The surface that this binder covers on RNA polymerase sigma24 factor is mostly helical, with aliphatic and aromatic side chains interspersed among threonines, glutamines and basic residues. A 67-residue minibinder lays two helices and their connecting loop against it. All structures and effects on binding described here are computed predictions, not measurements.

Target sequence: MEQLAKRAISGDEQAILSLLEHYEETLYRTAYAYLRNEQDALDAMQELAYRAFKKIHQVKEPAYINTWLVRVLINICLDIKKKRVEYVPDYAEPSYEQKTDFEILDMISGLSEQEQQVIFLKYVEQRTNKEIASVQNIPEGTVKSRVHHALKKLKLLFGQGGTD

Starting binder: MKLTPAEEAERWLEDVIEMFKPSAEVLLKEAEEKGDDIDPEAREELAALIMILLLAIREYEEEVKNE

Folding the sequences together gives this model.
Amino acid sequence: MEQLAKRAISGDEQAILSLLEHYEETLYRTAYAYLRNEQDALDAMQELAYRAFKKIHQVKEPAYINTWLVRVLINICLDIKKKRVEYVPDYAEPSYEQKTDFEILDMISGLSEQEQQVIFLKYVEQRTNKEIASVQNIPEGTVKSRVHHALKKLKLLFGQGGTD
Amino acid sequence: MKLTPAEEAERWLEDVIEMFKPSAEVLLKEAEEKGDDIDPEAREELAALIMILLLAIREYEEEVKNE
């Protein structure tokens, strides 16, 4: 995988194709989750391929290739939704539009609601700890603690300690 | 045998976690070490990781509730 990513970034077209094929199902499901329309999701996949061929060389760190592909795909999906005029709430907002059972989310991700909100504000909304403290009306130390614990839980989720 | 919507959502969540494993160790280490001073490229990629992970969790939860 790392060698494939390096070849793709350097412009090897077969490597780019292989990378896209390897993740095709996951990427398609991601597009469908945003668009809820099979034809739009297929169109998004075609546009993703086009943009990857033109822009994958911009990725500086090969380890980021997978998140880069998804980031490009998300942007394509948001463009398609914008053109449709009718909106379904998306994850660009600080909180979920539909209330979910936080106990289930905590069991799957290990993150409390408060931890999810803080990492969303910090990394998706790109706020500093101080700004988050102000928005949520909590001490900055509490923000730092929640970010710390959230990052540790995410490391376990993606690390060697997780099993399913 | 066809998967139910909840089973499909669970599979997608698992696939997202697996897809991001190579990136997550590097990105989460950078986030932990740098805090607010995270490298701009890492920040953008961590945003994508968090955004899609939360969406996949939400989708799984919605399908479980609707069954």

Each round makes one mutation in the reference, the best binder so far, and only a mutation predicted to improve on it is carried forward.

Round 1 makes D36P in the binder's loop, where the aspartate forms a salt bridge with target K122, rests against T128 and hydrogen-bonds to the backbone of N129. The predicted interface is far worse than that of the reference. Proline keeps no steady contact with the target, probably because its ring can replace neither of the carboxylate's polar interactions.

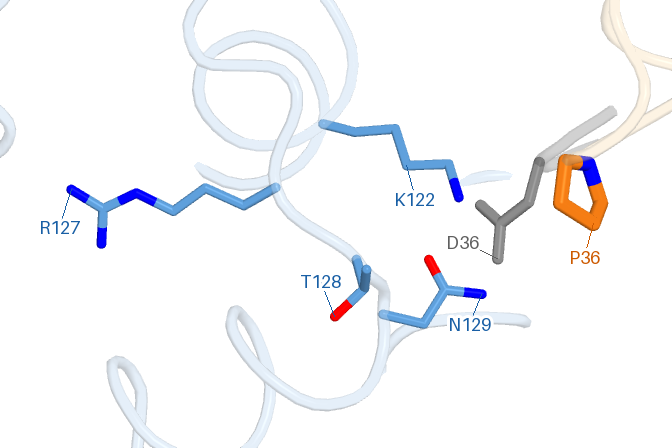
D36P beside target K122, T128 and N129, with the old side chain gray, the new one orange and target residues blue. The close-ups each come from a single predicted structure, whose polar contacts are dashed; the text follows the consensus of the predictions, so the two can differ.

Round 2 makes I52N in helix 2, where isoleucine lies against target T30, Y34 and V70. With asparagine in place, the binder is predicted to outbind the reference, and it becomes the new one. N52 touches only V70, and binder W12 loses its hydrogen bond to T30. An amide may suit the neighbourhood of the threonine hydroxyl, but these contacts do not explain the gain.

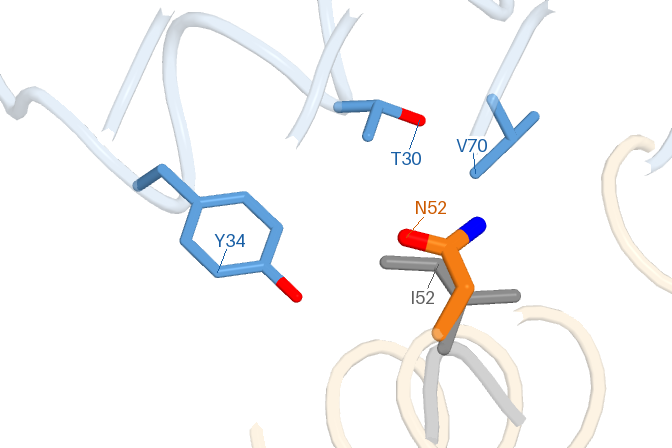
I52N with target T30, Y34 and V70.

Round 3, E41R, reverses the charge of a helix 2 residue that touches target Y64. It leaves the design about as good a binder, by prediction. Arginine only grazes target K60, and several contacts shift elsewhere, suggesting that little depends on this side chain.

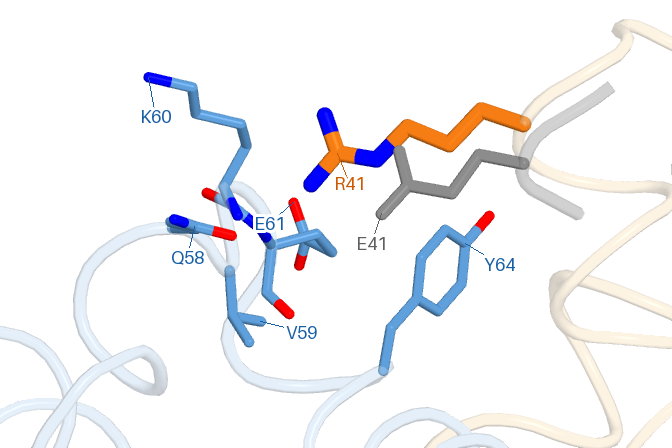
E41R near target K60 and Y64.

Round 4 tries L55I in helix 2, where leucine meets target A33 and Y34. As far as modelled binding goes, the mutation is neutral. Isoleucine keeps only the Y34 contact, which seems enough for an aliphatic residue of this size.

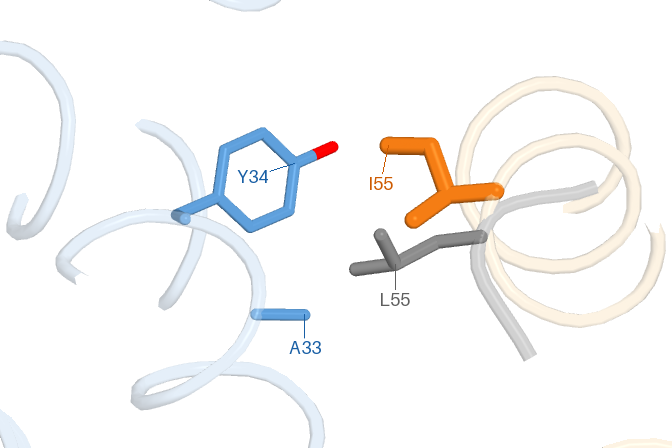
L55I with target A33 and Y34.

Round 5 makes L54F next door, replacing a leucine that contacts target F120. The mutation merits attention because it improves predicted binding, and it joins I52N in the reference. Phenylalanine reaches both Q116 and F120 of the target, while binder A47 and N52 gain contacts with target V124 and T30, respectively. The larger ring plausibly fills the space better and helps seat the helix.

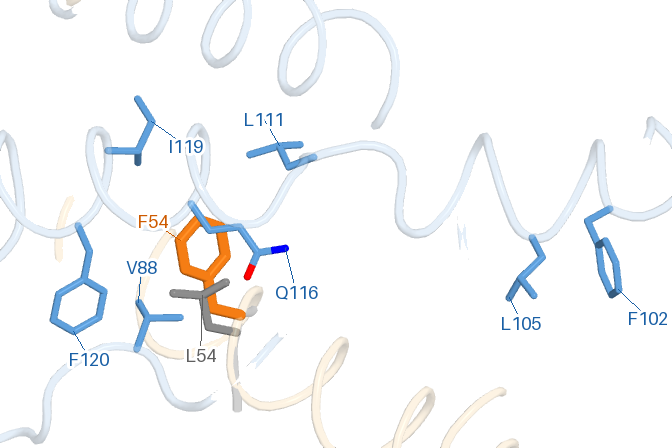
L54F among target L105, Q116, I119 and F120.

Round 6 introduces A48K in helix 2, where alanine sits against target R71. The variant's predicted affinity is far lower than the reference's. Lysine still touches R71, but binder E45 loses its hold on target W68. A long side chain probably crowds the site, and a positive charge beside arginine may compound the cost.

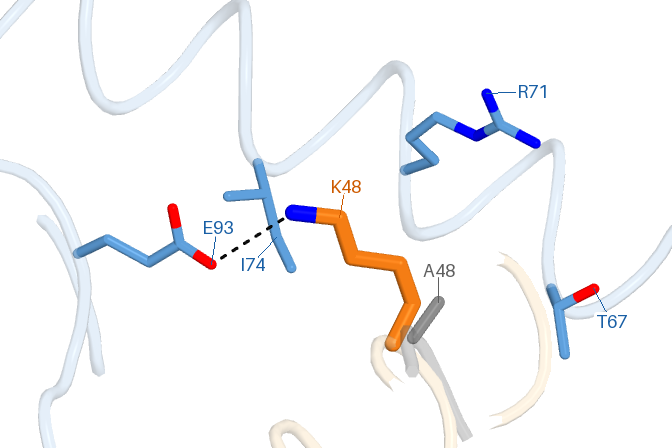
A48K with target T67, R71 and I74.

Round 7 makes E45N in helix 2. The glutamate contacts target Y64, T67, W68 and R71, with hydrogen bonds to T67 and the W68 backbone and a salt bridge to R71. The computed interface is better than that of the reference, and the mutation is kept. Asparagine retains both hydrogen bonds and the packing against Y64 and T67, but gives up the salt bridge. A neutral group may be cheaper to bury here than a carboxylate.

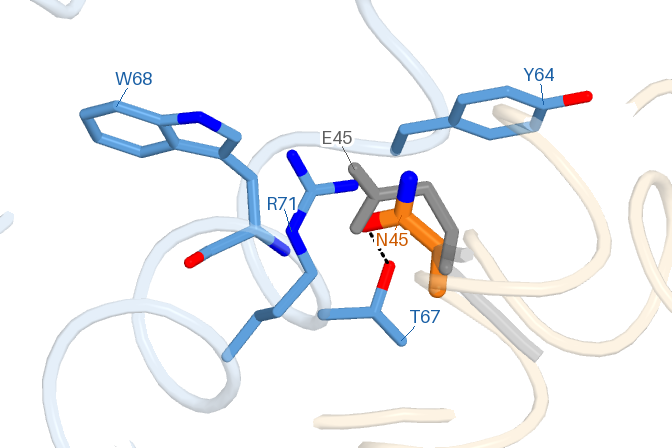
E45N with target Y64, T67, W68 and R71.

Round 8 turns to helix 1 with F20M, where the ring lies against target T67, V70 and F158. With methionine in place, the binder is expected to match the reference. All three contacts persist, so hydrophobic bulk seems to matter more than aromaticity.

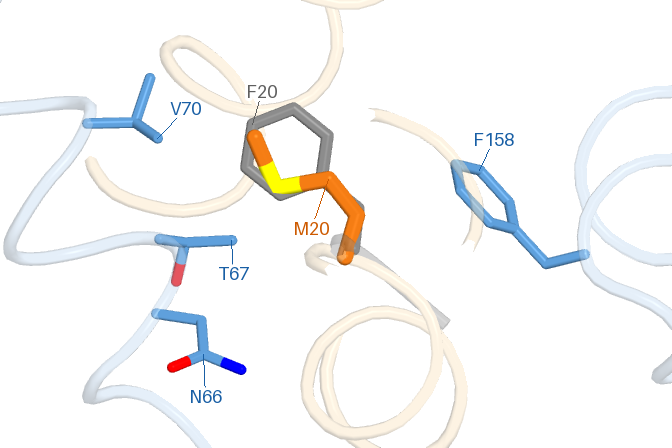
F20M with target T67, V70 and F158.

Round 9 makes A47R in helix 2, where alanine touches target V124. The result is predicted to be an equally good binder. Arginine adds a hydrogen bond to the V124 backbone and a contact with target Q126, gains perhaps offset by the cost of ordering a flexible side chain.

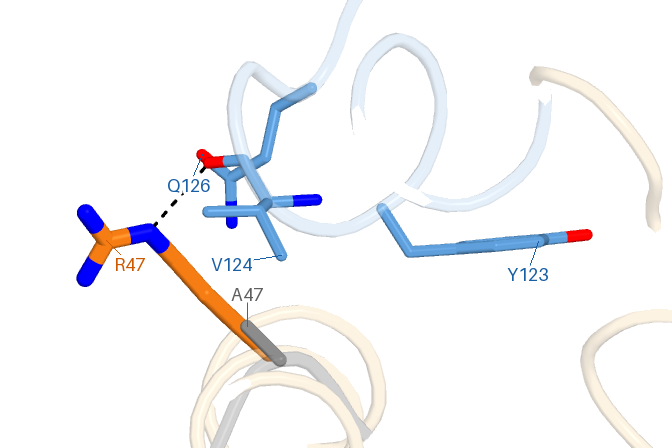
A47R with target Y123, V124 and Q126.

Round 10 tries A48I, at an alanine now resting on target V70 and R71. For predicted binding, the mutation is detrimental. Isoleucine also reaches target T67, but binder S23 and L27 lose that residue, and binder M51 loses target I74. The added bulk probably props the surfaces apart.

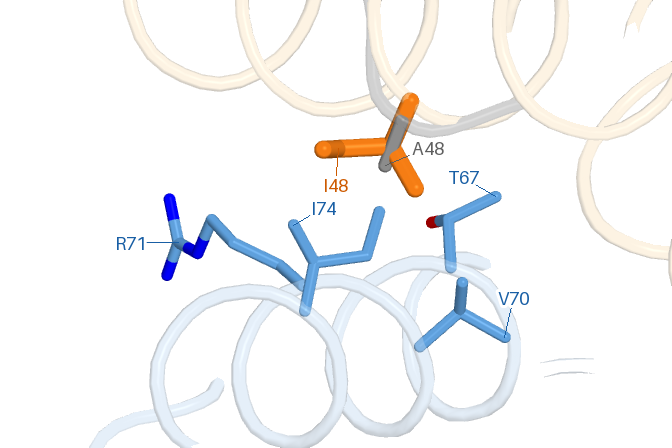
A48I with target T67, V70, R71 and I74.

Round 11 makes R43N in helix 2, where arginine leans on target Q126. The mutation is notable for leaving predicted binding about where it was. Asparagine keeps Q126 and engages target Y123 through packing and a backbone hydrogen bond, but these additions apparently bring little net benefit.

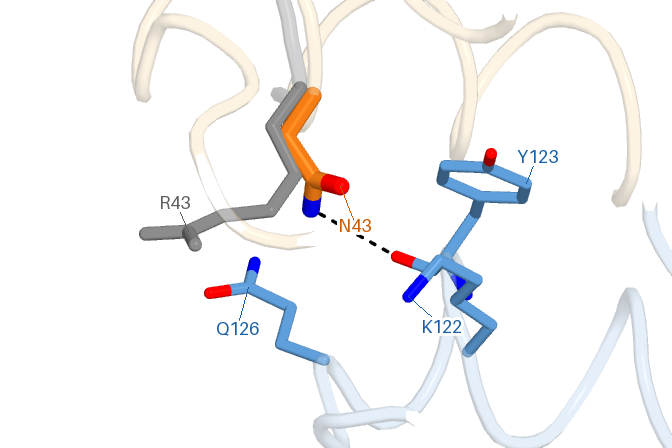
R43N with target K122, Y123 and Q126.

Round 12, N45H, replaces the asparagine that touches target Y64 and hydrogen-bonds to T67 and the W68 backbone. Computed affinity is similar to the reference's. Histidine keeps Y64 and the T67 bond, and trades the backbone bond for packing against W68. The site seems to accept either largely uncharged polar group.

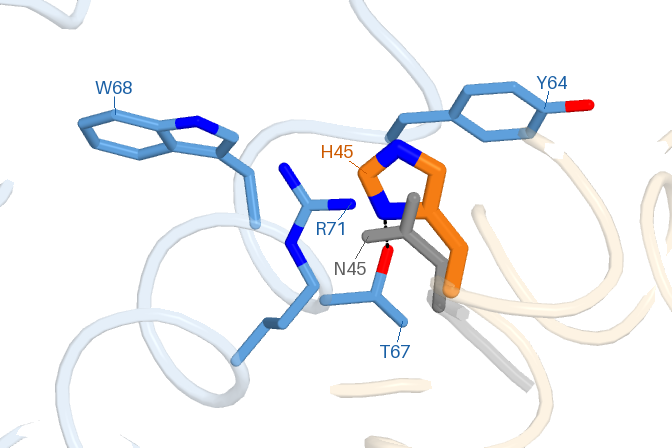
N45H with target Y64, T67 and W68.

Round 13 returns to the loop with D36L, replacing the aspartate that engages target K122, T128 and N129. The modelled interface is worse than that of the reference. Leucine merely rests against K122. As with proline, loss of the salt bridge and hydrogen bond is the likely cause.

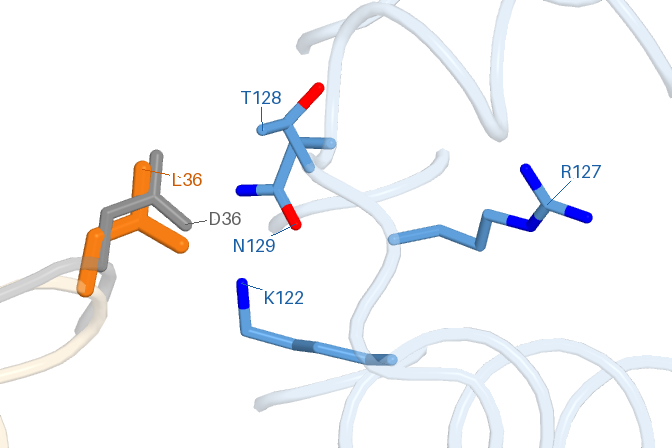
D36L beside target K122, T128 and N129.

Round 14 makes N52A, at an asparagine that by now hydrogen-bonds to target T30 and packs against T30 and V70. With alanine in place, the binder is predicted to fall far short of the reference. The methyl group scarcely reaches V70. Taken with round 2, this suggests that the position needs both reach and polarity.

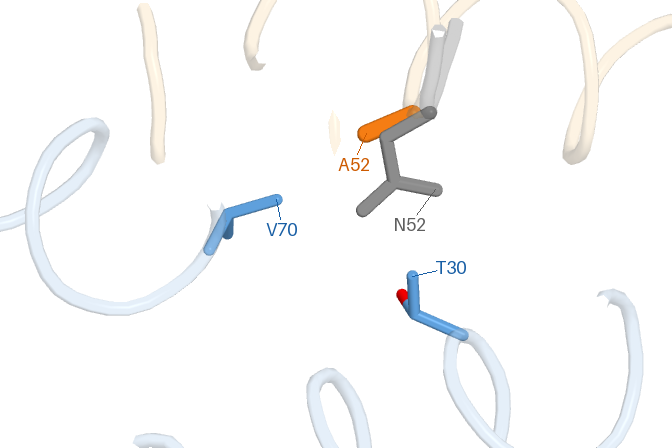
N52A with target T30 and V70.

Round 15 tries A48H, again at the alanine against target V70 and R71. It leaves the design a weaker binder in the prediction. Histidine contacts target R71 and I74 but loses V70. Since lysine, isoleucine and histidine differ so much in chemistry, size is their likeliest shared fault.

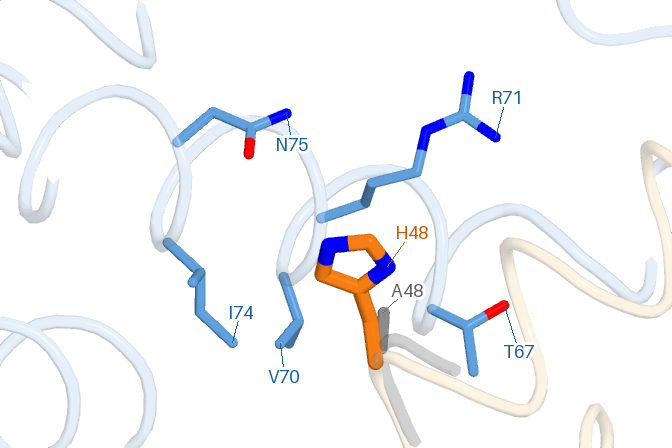
A48H with target V70, R71 and I74.

Round 16 makes W12H in helix 1, where tryptophan spans target T26, R29, T30 and A33 and hydrogen-bonds to the T26 backbone. In terms of computed binding, the mutation is harmful. Histidine touches only T26 and R29, without the hydrogen bond, and binder N52 loses its packing on T30. The smaller ring apparently cannot cover this stretch of helix.

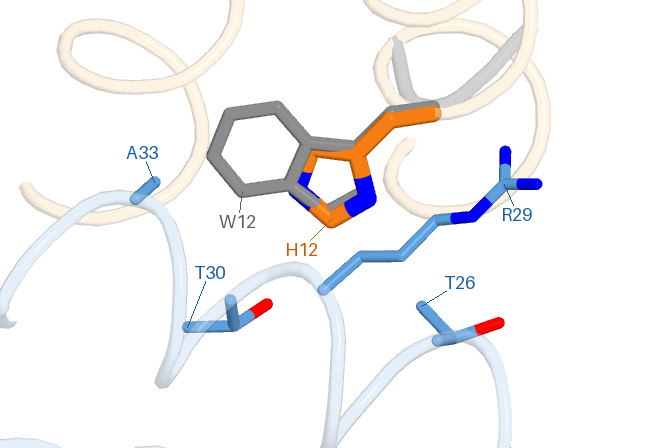
W12H with target T26, R29, T30 and A33.

Round 17 introduces A31M in helix 1, where alanine fits against target Y123 and L151. The mutation is instructive because it impairs predicted binding. Methionine keeps both partners, but binder D36 loses its contacts with target T128 and N129, suggesting that the longer side chain displaces the nearby loop.

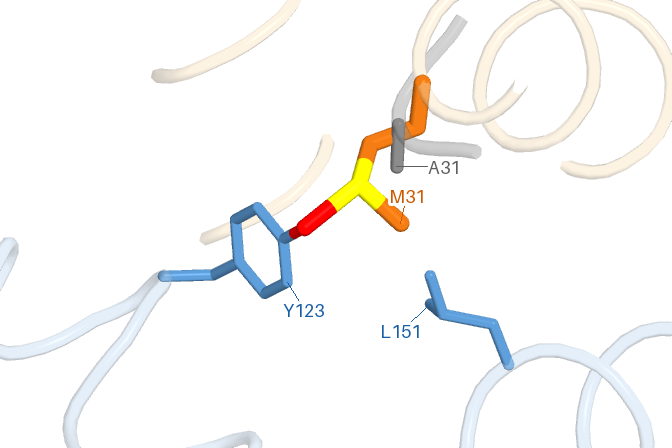
A31M with target Y123 and L151.

Round 18 makes L55Y, at the leucine against target A33 and Y34. The variant's expected affinity is lower than the reference's. Tyrosine keeps both contacts and hydrogen-bonds to the A33 backbone, yet binder W12 loses target T26 and binder A48 loses target V70. Unlike isoleucine, the ring may be too large to fit without disturbing its neighbours.

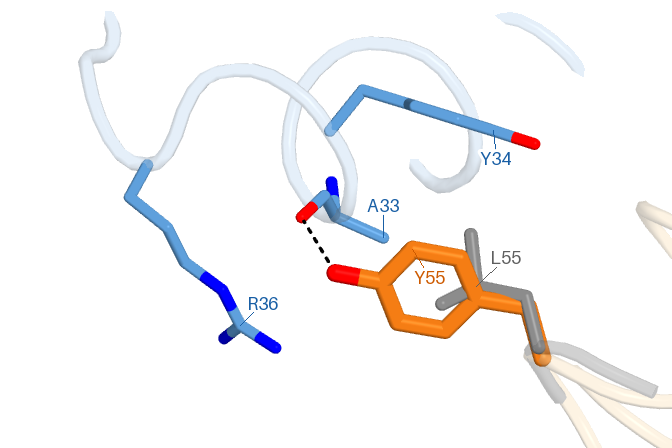
L55Y with target A33, Y34 and R36.

Round 19 makes E44M in helix 2, where glutamate lies against target R71 and hydrogen-bonds to Q126. The predicted interface is about equal to that of the reference. Methionine keeps only the R71 contact, so the hydrogen bond probably contributes little.

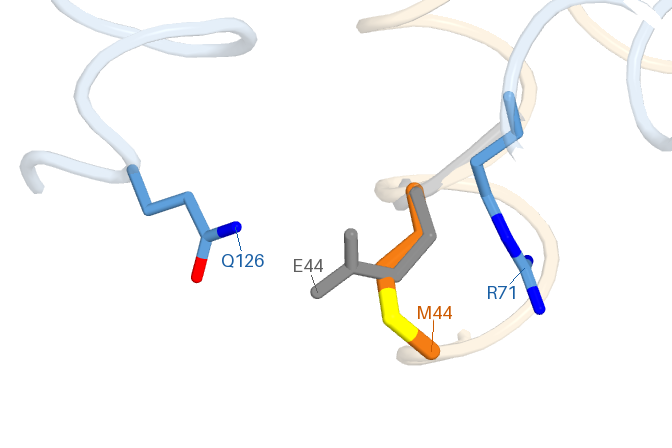
E44M with target R71 and Q126.

The best design is the reference set in round 7, carrying I52N, L54F and E45N. It is predicted to bind far better than the starting design, and its interface is modelled with confidence.

Final binder: MKLTPAEEAERWLEDVIEMFKPSAEVLLKEAEEKGDDIDPEARENLAALIMNLFLAIREYEEEVKNE

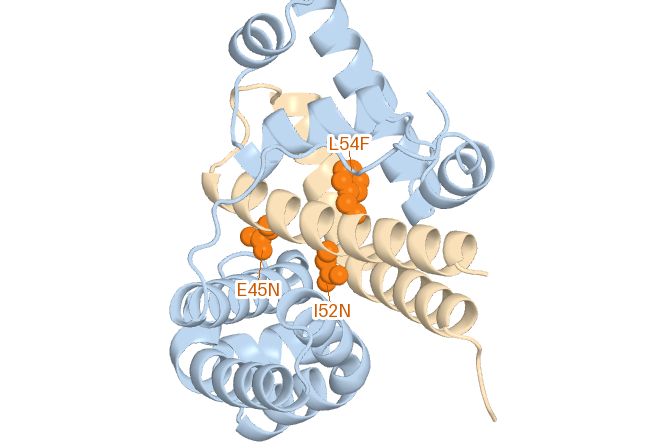
The final complex, with the target pale blue, the binder pale orange and the side chains that differ from the start as orange spheres.

Against this target, the predictions favor a binder that combines hydrophobic coverage with a few well-placed polar groups. They favor tryptophan at binder position 12, across target T26 to A33, and phenylalanine at 54, near target Q116. Either phenylalanine or methionine serves at 20, and either leucine or isoleucine at 55. The preferred polar groups are an aspartate at 36 for target K122 and the N129 backbone, an asparagine at 52 for target T30, and an asparagine or histidine at 45 for target T67. Binder positions 41, 43, 44 and 47 each tolerate the one substitution tried.

The predictions also favor alanine at binder positions 31 and 48, where the surfaces seem to fit closely. They argue against bulk at either, especially lysine at 48 beside target R71, and against tyrosine at 55, smaller side chains at 12 or 52, and removal of the carboxylate at 36. Added contacts appear to be a poor bargain when making room for them loosens the surrounding interface.